Interface mutations in an antibody Fv designed against the BRCT domain of Francisella tularensis DNA ligase

The binder covered a polar, lysine-rich surface, formed mostly by loops and adjoining helices, on the BRCT domain of DNA ligase from Francisella tularensis subsp. holarctica. All structures and effects on binding described here were computed, not measured.

Target sequence: AYNESFTGKTVVITGSFENYGRTELTQLLKSIGAKVTSSVSKKTDMVICGDNAGSKLTKAQELGVEVILEDNLKDLL

Starting Fv: VH: QVQLVQSGAEVKKPGSSVKVSCKASGGIFRYFVIHWVRQAPGQGLEWMGEIDASNGIADYNQRFKGRVTITADESTSTAYMELSSLRSEDTAVYYCARFGDSPYRGAFVIWGQGTLVTVSS VL: DIVMTQTPLSLSVTPGQPASISCRSSQSLVDSKGDNNLHWYLQKPGQSPQLLIYEASNRFSGVPDRFSGSGSGTDFTLKISRVEAEDVGVYYCMQNVEIPITFGQGTKLEIK

Backbone model:
């Protein structure tokens, strides 16, 4: 079933997650309608950040892309 | 002005591993995301995975079933791709590549020169 | 995975004549902002791939205007208005709307 917060959204994940493997989270997001990609741009709808997030978080902040922390992810799923 | 320079060609036996290096210059390596793309002789391009140099976290094309390991060494500005349990169909040119800056973000603009890996008895 | 299908796989063109290459994707490449995440590359003999067209229709810096891209959604076309000898090589389309990044099979362009 589609999730209204994610359907059709361009999503990037960065960092490591306590509750998910990166592949697992990617497949979950795809299964609820997101397009998961590897690069952050002005066209990115959100960046989901785990611990030790790297250059993708920095780029999200520079571009004003919404950042979702792992703790807040459960509220959207 | 960013450049990616790869290690030289290798000949390997089936069942062994290969580790290809990709040295970056002309930028600040910790801000790079380095991708690996391979091309078998006479065939198309196949994306293998990527690594964020700032945190060493990689993502992989699941098609390789855990045979590929991508790493980065900030101190030498070098990314590595290691492919294990080599088979003859792994004979290919292996490229490292990077996306361009805006507006080309999402398209590969900077490519290494390629590294031929030949897997042969 | 998004499958990218190119046609034709091989093309032999008299110099000065046009060429056209099709790329079809198994899913829409349009993002939430309305842009097509489809890119075209040329790999000349013995070289690494080089970017020609990004986001379906925009020429990369330094690419001659005889190259143009068009299309949207799942159907895309690369056109060369007048083929020159330097255009020889293999052309690839690529999607980056989602991982894994995938490429078309390639179209080899030769001069006859």
């Amino acid at each position: 079933a589609y999730n209204e917060s994610f359907t059709g959204k361009t999503v990037v994940i960065t960092g490591s997650f306590e509750n998910y493997g990166r592949t697992e989270l990617t497949q979950l997001l795809k299964s609820i309608g997101a397009k998961v990609t590897s690069s952050v741009s002005k066209k990115t709808d959100m960046v989901i950040c785990g611990d030790n997030a790297g250059s993708k978080l920095t780029k999200a902040q520079e571009l004003g892309v919404e950042v979702i922390l792992e703790d807040n992810l459960k509220d959207l799923l | 002005q960013v450049q990616l320079v790869q290690s030289g060609a290798e000949v390997k036996k089936p069942g062994s591993s290969v580790k290809v290096s990709c040295k970056a210059s002309g930028g600040i390596f910790r801000y790079f995301v380095i991708h690996w793309v391979r091309q078998a002789p006479g065939q198309g391009l196949e994306w293998m995975g990527e690594i964020d140099a700032s945190n060493g976290i990689a993502d992989y094309n699941q098609r390789f079933k855990g045979r590929v390991t991508i790493t980065a060494d900030e101190s030498t500005s070098t990314a590595y791709m290691e492919l294990s349990s080599l088979r003859s169909e792994d004979t290919a040119v292996y490229y490292c590549a990077r996306f361009g800056d805006s507006p080309y973000r999402g398209a590969f603009v900077i490519w290494g020169q390629g590294t031929l890996v030949t897997v042969s008895s | 995975d998004i499958v990218m299908t190119q046609t034709p796989l091989s093309l032999s063109v008299t110099p000065g004549q046009p060429a056209s290459i099709s790329c079809r994707s198994s899913q829409s490449l349009v993002d939430s902002k309305g842009d097509n995440n489809l890119h075209w590359y040329l790999q000349k003999p013995g070289q690494s791939p080089q970017l020609l067209i990004y986001e379906a229709s925009n020429r990369f810096s330094g690419v001659p205007d005889r190259f143009s891209g068009s299309g949207s959604g799942t159907d895309f076309t690369l056109k060369i208005s007048r083929v020159e000898a330097e255009d020889v090589g293999v052309y690839y389309c690529m999607q980056n709307v989602e991982i894994p990044i995938t490429f078309g099979q390639g179209t080899k362009l030769e001069i006859k």

Numbering runs sequentially along each chain and follows no antibody scheme. In the starting model, the heavy-chain loop CDR-H2 faced target Arg22 and Asn52 to Lys56, while CDR-H3 lay against target Ser39 and Ser41. In the light chain, CDR-L1 reached target Lys43 and Asp45, and CDR-L3 ran alongside target Lys35 to Ser38. Each mutant was made from and compared with the current lead, initially the starting Fv.

(1) Light-chain p.Glu98Trp, in CDR-L3, was predicted to diminish binding greatly. The glutamate had rested against target Lys35, whereas the mutant could not be placed reliably on the target. A bulky, uncharged indole may have suited this lysine-bearing edge less well than a flexible acid.

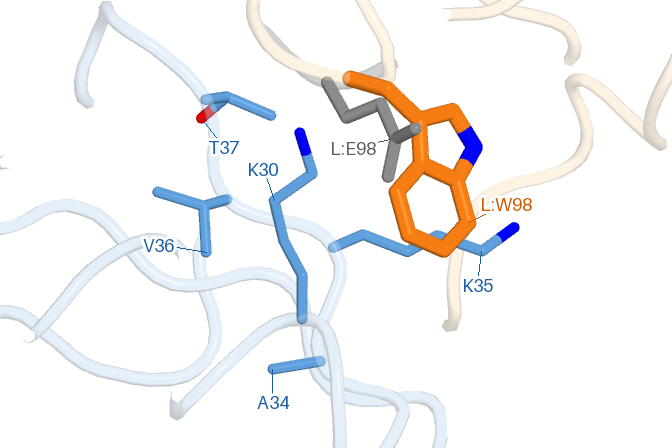
Light-chain p.Glu98Trp near target Lys30 and Lys35, with the old side chain gray, the new one orange and target residues blue, as in all close-ups. The close-ups each come from a single predicted structure, whose polar contacts are dashed; only those that persist from model to model count as bonds in the text.

(2) With heavy-chain p.Asp52Glu, in CDR-H2, computed binding went up sharply, and the mutant became the current lead. Aspartate had hydrogen-bonded to the side chain and backbone of target Ser55. Glutamate kept the backbone bond, added hydrogen bonds to target Thr14 and the Lys56 backbone, and lay against target Gly54 and Lys56. The extra methylene probably let the carboxylate reach further into the start of this helix, where exposed backbone amides tend to favor a negative charge.

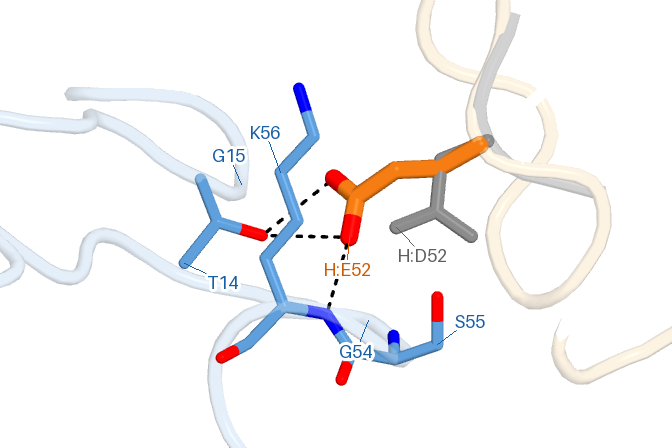
Heavy-chain p.Asp52Glu with target Thr14, Gly54, Ser55 and Lys56.

(3) A mutant combining heavy-chain p.Glu52Asp and p.Ser54His with light-chain p.Asp35Trp underperformed severely in silico. It shortened the glutamate just introduced, replaced a serine bonded to the target Ser55 backbone, and removed a CDR-L1 acid paired with target Lys43. No dependable model of the complex emerged, and the loss could not be assigned to any one mutation.

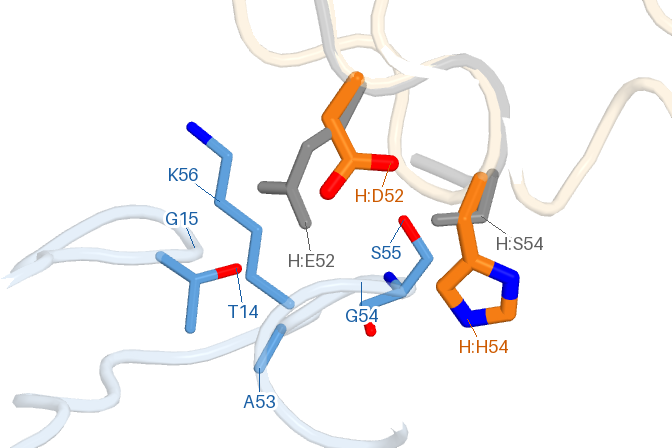
Heavy-chain p.Glu52Asp and p.Ser54His, overlaid on the earlier design's pose, with target Thr14 and Ala53 to Lys56.

(4) Heavy-chain p.Ser54Val and p.Gly106Tyr, together with light-chain p.Glu98Trp, sent computed binding steeply down. In the current lead, the serine bonded to the target Ser55 backbone, the CDR-H3 glycine grazed target Ser39, and the glutamate lay against target Lys30 and Lys35. The mutant's placement was uncertain. The tryptophan, already unfavorable alone in mutant 1, may have been enough to cause the loss.

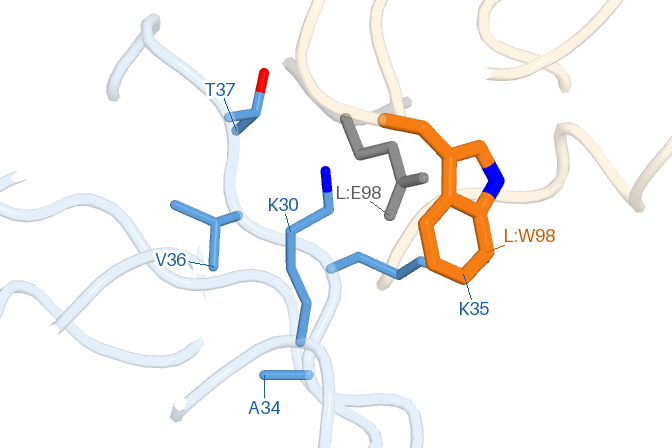
Light-chain p.Glu98Trp, overlaid on the earlier design's pose, with target Lys30 and Ala34 to Thr37.

(5) On its own, heavy-chain p.Ser54Leu was predicted to diminish binding markedly. The serine had hydrogen-bonded to the target Ser55 backbone, and no trustworthy arrangement was found with leucine. Leucine lacks a hydroxyl and needs more room, so this spot beside the helix plausibly called for a small polar residue.

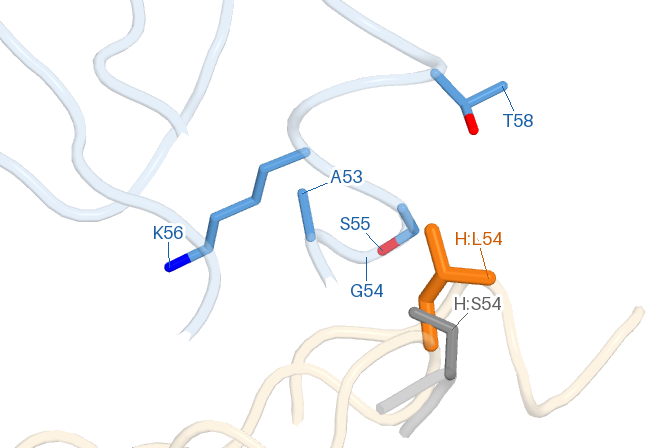
Heavy-chain p.Ser54Leu, overlaid on the earlier design's pose, with target Gly54, Ser55 and Thr58.

(6) The CDR-H2 mutant heavy-chain p.Ile57Tyr underperformed the current lead in silico by a wide margin. Isoleucine had sat against target Gly15 and Arg22. Tyrosine kept the Gly15 contact but left Arg22, touching target Asn52 and hydrogen-bonding to target Ser16. Elsewhere, heavy-chain Asn55 lost its packing against target Asn52, and heavy-chain Gln62 its hydrogen bond to target Thr23. Accommodating the ring apparently cost more than its new contacts returned.

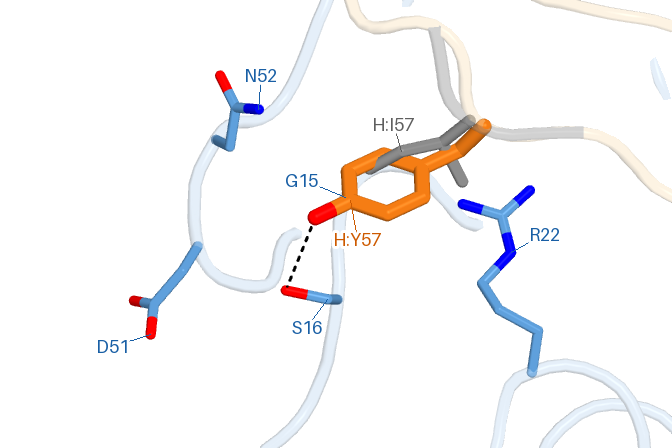
Heavy-chain p.Ile57Tyr with target Gly15, Ser16, Arg22 and Asn52.

(7) After heavy-chain p.Glu50Gln, computed binding dropped sharply. This CDR-H2 glutamate had formed a salt bridge with target Lys56, and the mutant had no well-defined binding mode. Because glutamine is nearly the same size but neutral, the charge was probably what mattered.

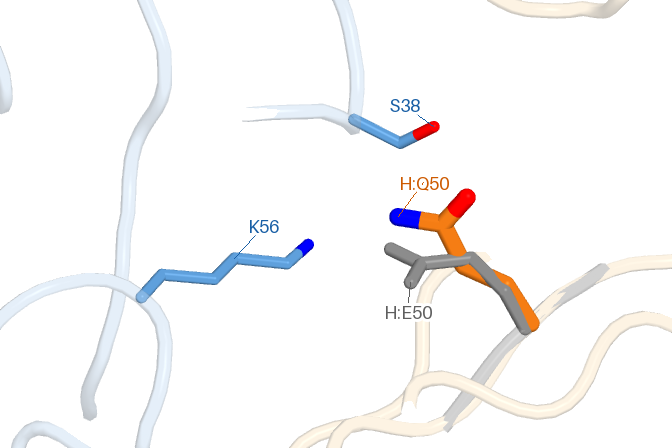
Heavy-chain p.Glu50Gln, overlaid on the earlier design's pose, with target Ser38 and Lys56.

(8) Heavy-chain p.Tyr31Glu, in CDR-H1, was predicted to boost binding and was carried forward in the current lead. Both residues only brushed target Ser55, so direct contacts did not explain the gain. Longer-range attraction to the lysine-rich surface was one possible cause.

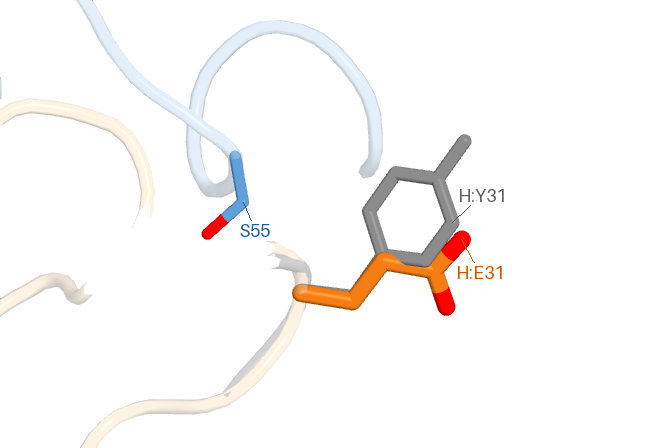
Heavy-chain p.Tyr31Glu beside target Ser55.

(9) Light-chain p.Asp31Tyr, in CDR-L1, underperformed heavily in silico. The aspartate had made only marginal contact with target Thr10 and Lys43, and the mutant complex could not be modelled with confidence. Such light contacts hardly accounted for the loss, which may have reflected added bulk or the removal of a negative charge near the lysine.

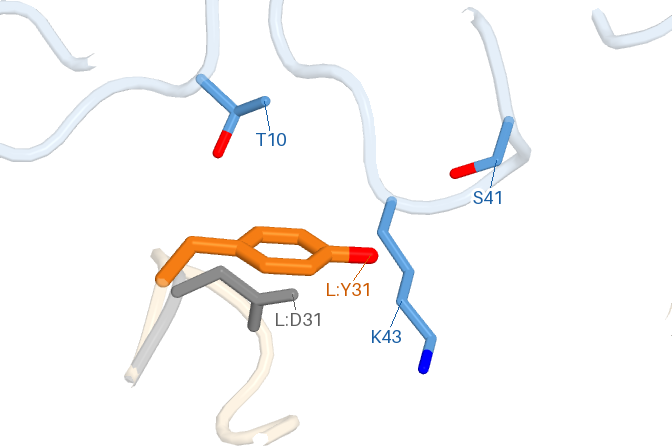
Light-chain p.Asp31Tyr, overlaid on the earlier design's pose, with target Thr10, Ser41 and Lys43.

(10) When heavy-chain p.Glu31His, p.Glu50Gln and p.Asn55Arg were combined, computed binding went far down. The replaced residues had, respectively, skimmed target Ser55, formed a salt bridge with target Lys56, and hydrogen-bonded to the target Asn52 backbone. Their successors' contacts could not be established. Removing two acids and adding an arginine probably suited this basic surface poorly, although p.Glu50Gln alone had already produced a large predicted loss.

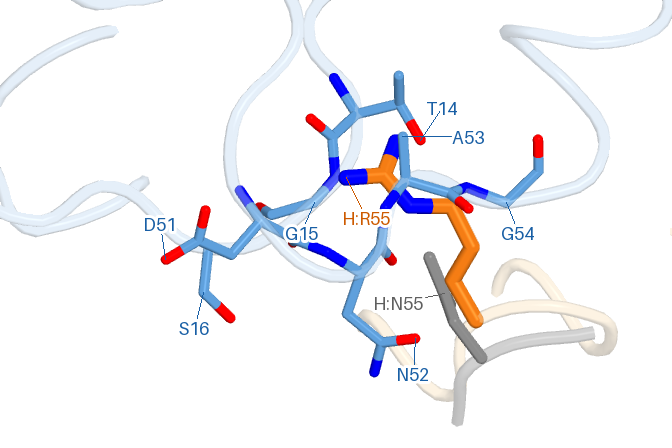
Heavy-chain p.Asn55Arg, overlaid on the earlier design's pose, with target Thr14 to Ser16 and Asp51 to Gly54.

(11) Light-chain p.Asn96Thr, in CDR-L3, left computed binding essentially unchanged and was not retained. Asparagine had hydrogen-bonded to target Thr37 through its backbone and side chain, whereas threonine scarcely reached that residue. Those bonds seemed to contribute little net benefit, as can happen when polar groups bond equally well to water.

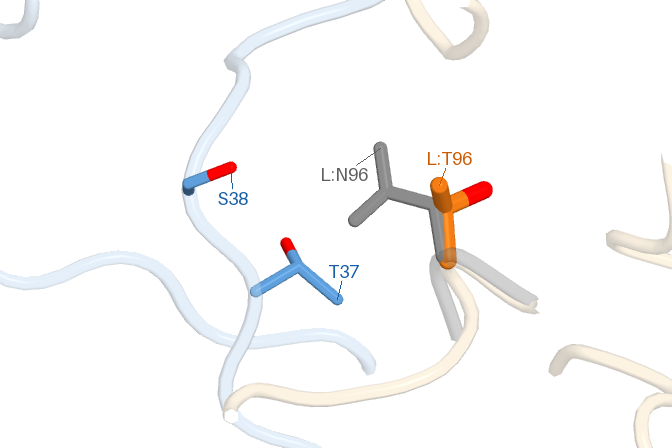
Light-chain p.Asn96Thr with target Thr37 and Ser38.

(12) The mutant carrying heavy-chain p.Gly106Thr with light-chain p.Asp35Gly and p.Asn96Asp outperformed the current lead in silico and replaced it. Heavy-chain Thr106 lightly touched target Ser41 and Lys43, where glycine had grazed target Ser39. Light-chain Gly35 gave up the salt bridge to target Lys43, and light-chain Asp96 preserved the hydrogen bonds to target Thr37. In addition, light-chain Asp31 and Val97 gained packing against target Lys43 and Lys35, respectively, while light-chain Lys33 lost its salt bridge to target Asp45. The light-chain loops may have settled more favorably, but no single mutation could be credited.

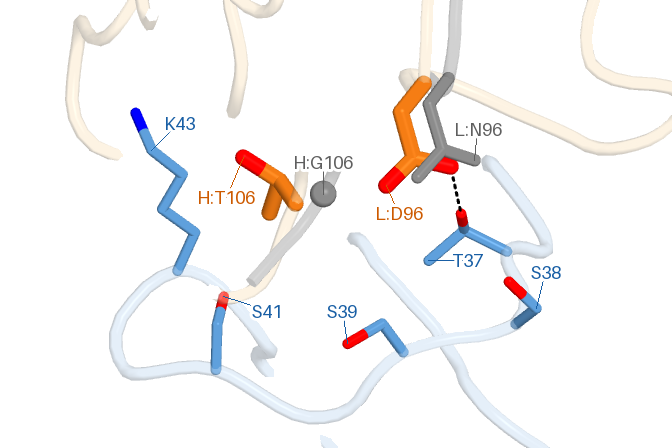
Light-chain p.Asn96Asp and heavy-chain p.Gly106Thr with target Thr37, Ser39, Ser41 and Lys43.

(13) For heavy-chain p.Asn55Leu, in CDR-H2, the prediction was greatly diminished binding. Asparagine had hydrogen-bonded to the target Asn52 backbone and touched target Gly54, whereas leucine only packed along target Asn52, Ala53 and Gly54. Heavy-chain Glu52 gained a hydrogen bond to target Ser55, but heavy-chain Ser54 lost its packing against target Gly54. Nonpolar contact appeared to be a poor substitute for the bond to this loop's backbone.

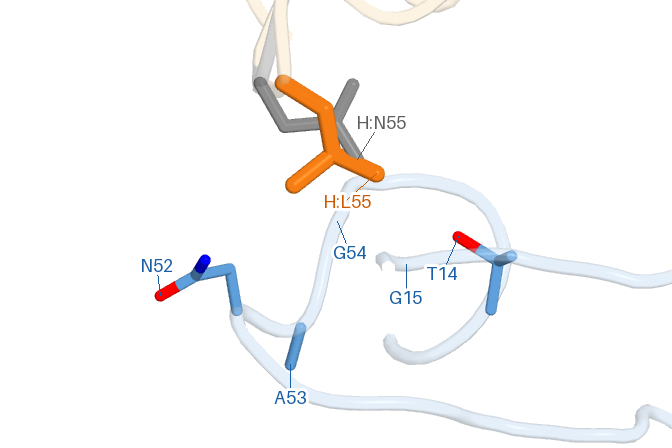
Heavy-chain p.Asn55Leu with target Asn52, Ala53 and Gly54.

(14) The CDR-H3 charge reversal heavy-chain p.Arg105Asp performed about as well in silico as the current lead, which was kept. Arginine had hydrogen-bonded to the target Val40 backbone but lay against the like-charged target Lys59. Aspartate exchanged these contacts for a salt bridge with that lysine and packing against target Ser41, while its own backbone still bonded to target Ser39. Light-chain Ile99 also gained contact with target Ser38. The gains and losses may have cancelled.

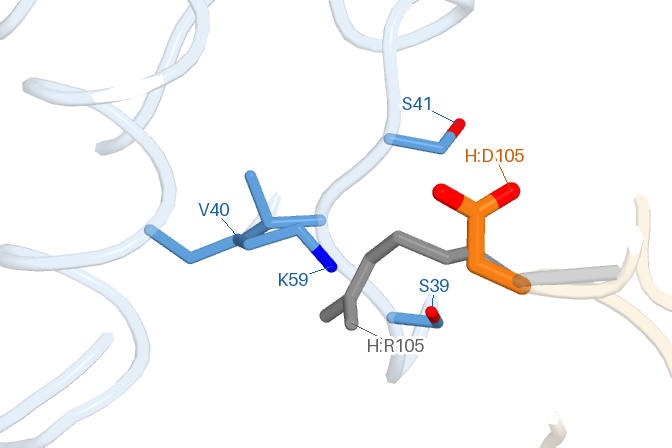
Heavy-chain p.Arg105Asp with target Ser39, Val40, Ser41 and Lys59.

(15) Heavy-chain p.Arg105Glu made no appreciable difference to computed binding and was not adopted. Glutamate kept the backbone bond to target Ser39 and touched target Ser41, but neither bonded to target Val40 nor paired with target Lys59. Light-chain Ile99 again met target Ser38. The similar results for three side chains suggested that this position acted mainly through its backbone.

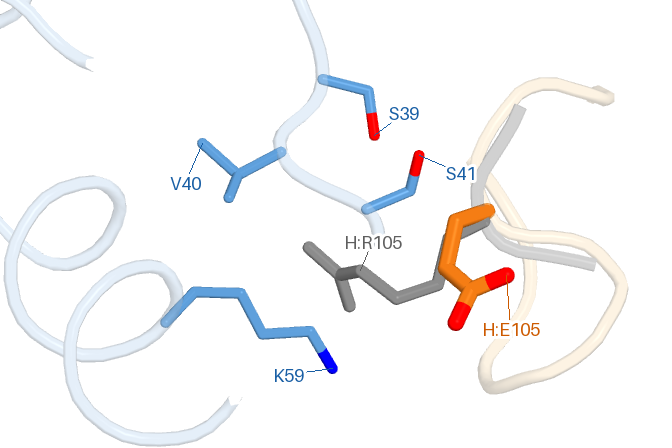
Heavy-chain p.Arg105Glu with target Ser39, Val40, Ser41 and Lys59.

(16) With heavy-chain p.Glu31Arg, computed binding went down steeply. Arginine, like glutamate, made only glancing contact with target Ser55. Elsewhere, hydrogen bonds were lost between heavy-chain Arg105 and the target Val40 backbone, and between light-chain Gln27 and target Lys35. Taken with mutant 8, the result was consistent with an electrostatic preference for an acid at this peripheral position.

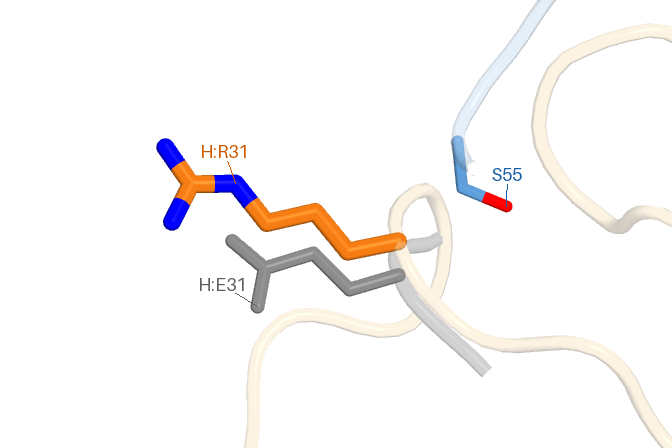
Heavy-chain p.Glu31Arg beside target Ser55.

Mutant 12 was the best design overall and far outperformed the starting Fv in silico, with a confidently modelled interface. It carried heavy-chain p.Tyr31Glu, p.Asp52Glu and p.Gly106Thr, and light-chain p.Asp35Gly and p.Asn96Asp.

Final Fv: VH: QVQLVQSGAEVKKPGSSVKVSCKASGGIFREFVIHWVRQAPGQGLEWMGEIEASNGIADYNQRFKGRVTITADESTSTAYMELSSLRSEDTAVYYCARFGDSPYRTAFVIWGQGTLVTVSS VL: DIVMTQTPLSLSVTPGQPASISCRSSQSLVDSKGGNNLHWYLQKPGQSPQLLIYEASNRFSGVPDRFSGSGSGTDFTLKISRVEAEDVGVYYCMQDVEIPITFGQGTKLEIK

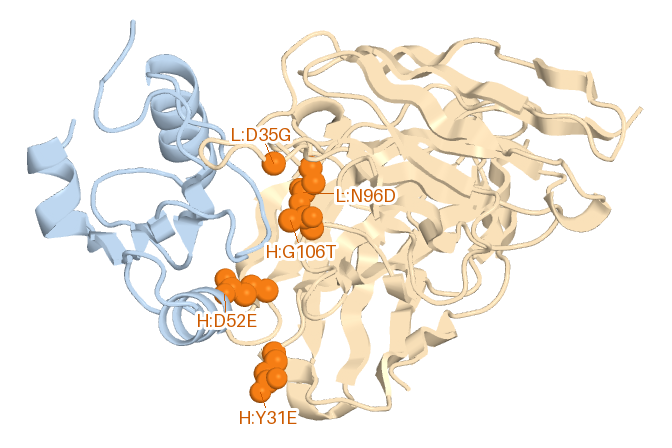
The whole final complex, with the target pale blue, the binder pale orange and side chains that differ from the start as orange spheres.

Against this target, the predictions favored a closely fitted, largely polar CDR-H2. Heavy-chain Glu50 supplied a charge for target Lys56, and heavy-chain Glu52 had the length to reach target Thr14 and the backbone of Ser55 and Lys56. Small hydrogen-bonding residues were preferred to leucine at heavy-chain positions 54 and 55, and isoleucine to tyrosine at position 57. Around the rim, the models favored acids at heavy-chain position 31 and light-chain positions 31 and 98. In the final complex, light-chain Asp31 and Glu55 both paired with target Lys43.

Heavy-chain Asp59 paired with target Arg22, heavy-chain Phe99 covered target Ser39, and light-chain Ile99 lay against target Thr26, Val36 and Thr37, although none of these was varied. Heavy-chain position 105 and light-chain position 96 tolerated the alternatives tried, so an added salt bridge or a lost hydrogen bond did not always alter computed binding. The predictions argued against neutralizing heavy-chain Glu50, placing a positive charge at heavy-chain position 31, replacing light-chain Asp31 or Glu98 with large aromatics, and trading the hydrogen bonds between CDR-H2 and the target backbone for hydrophobic bulk.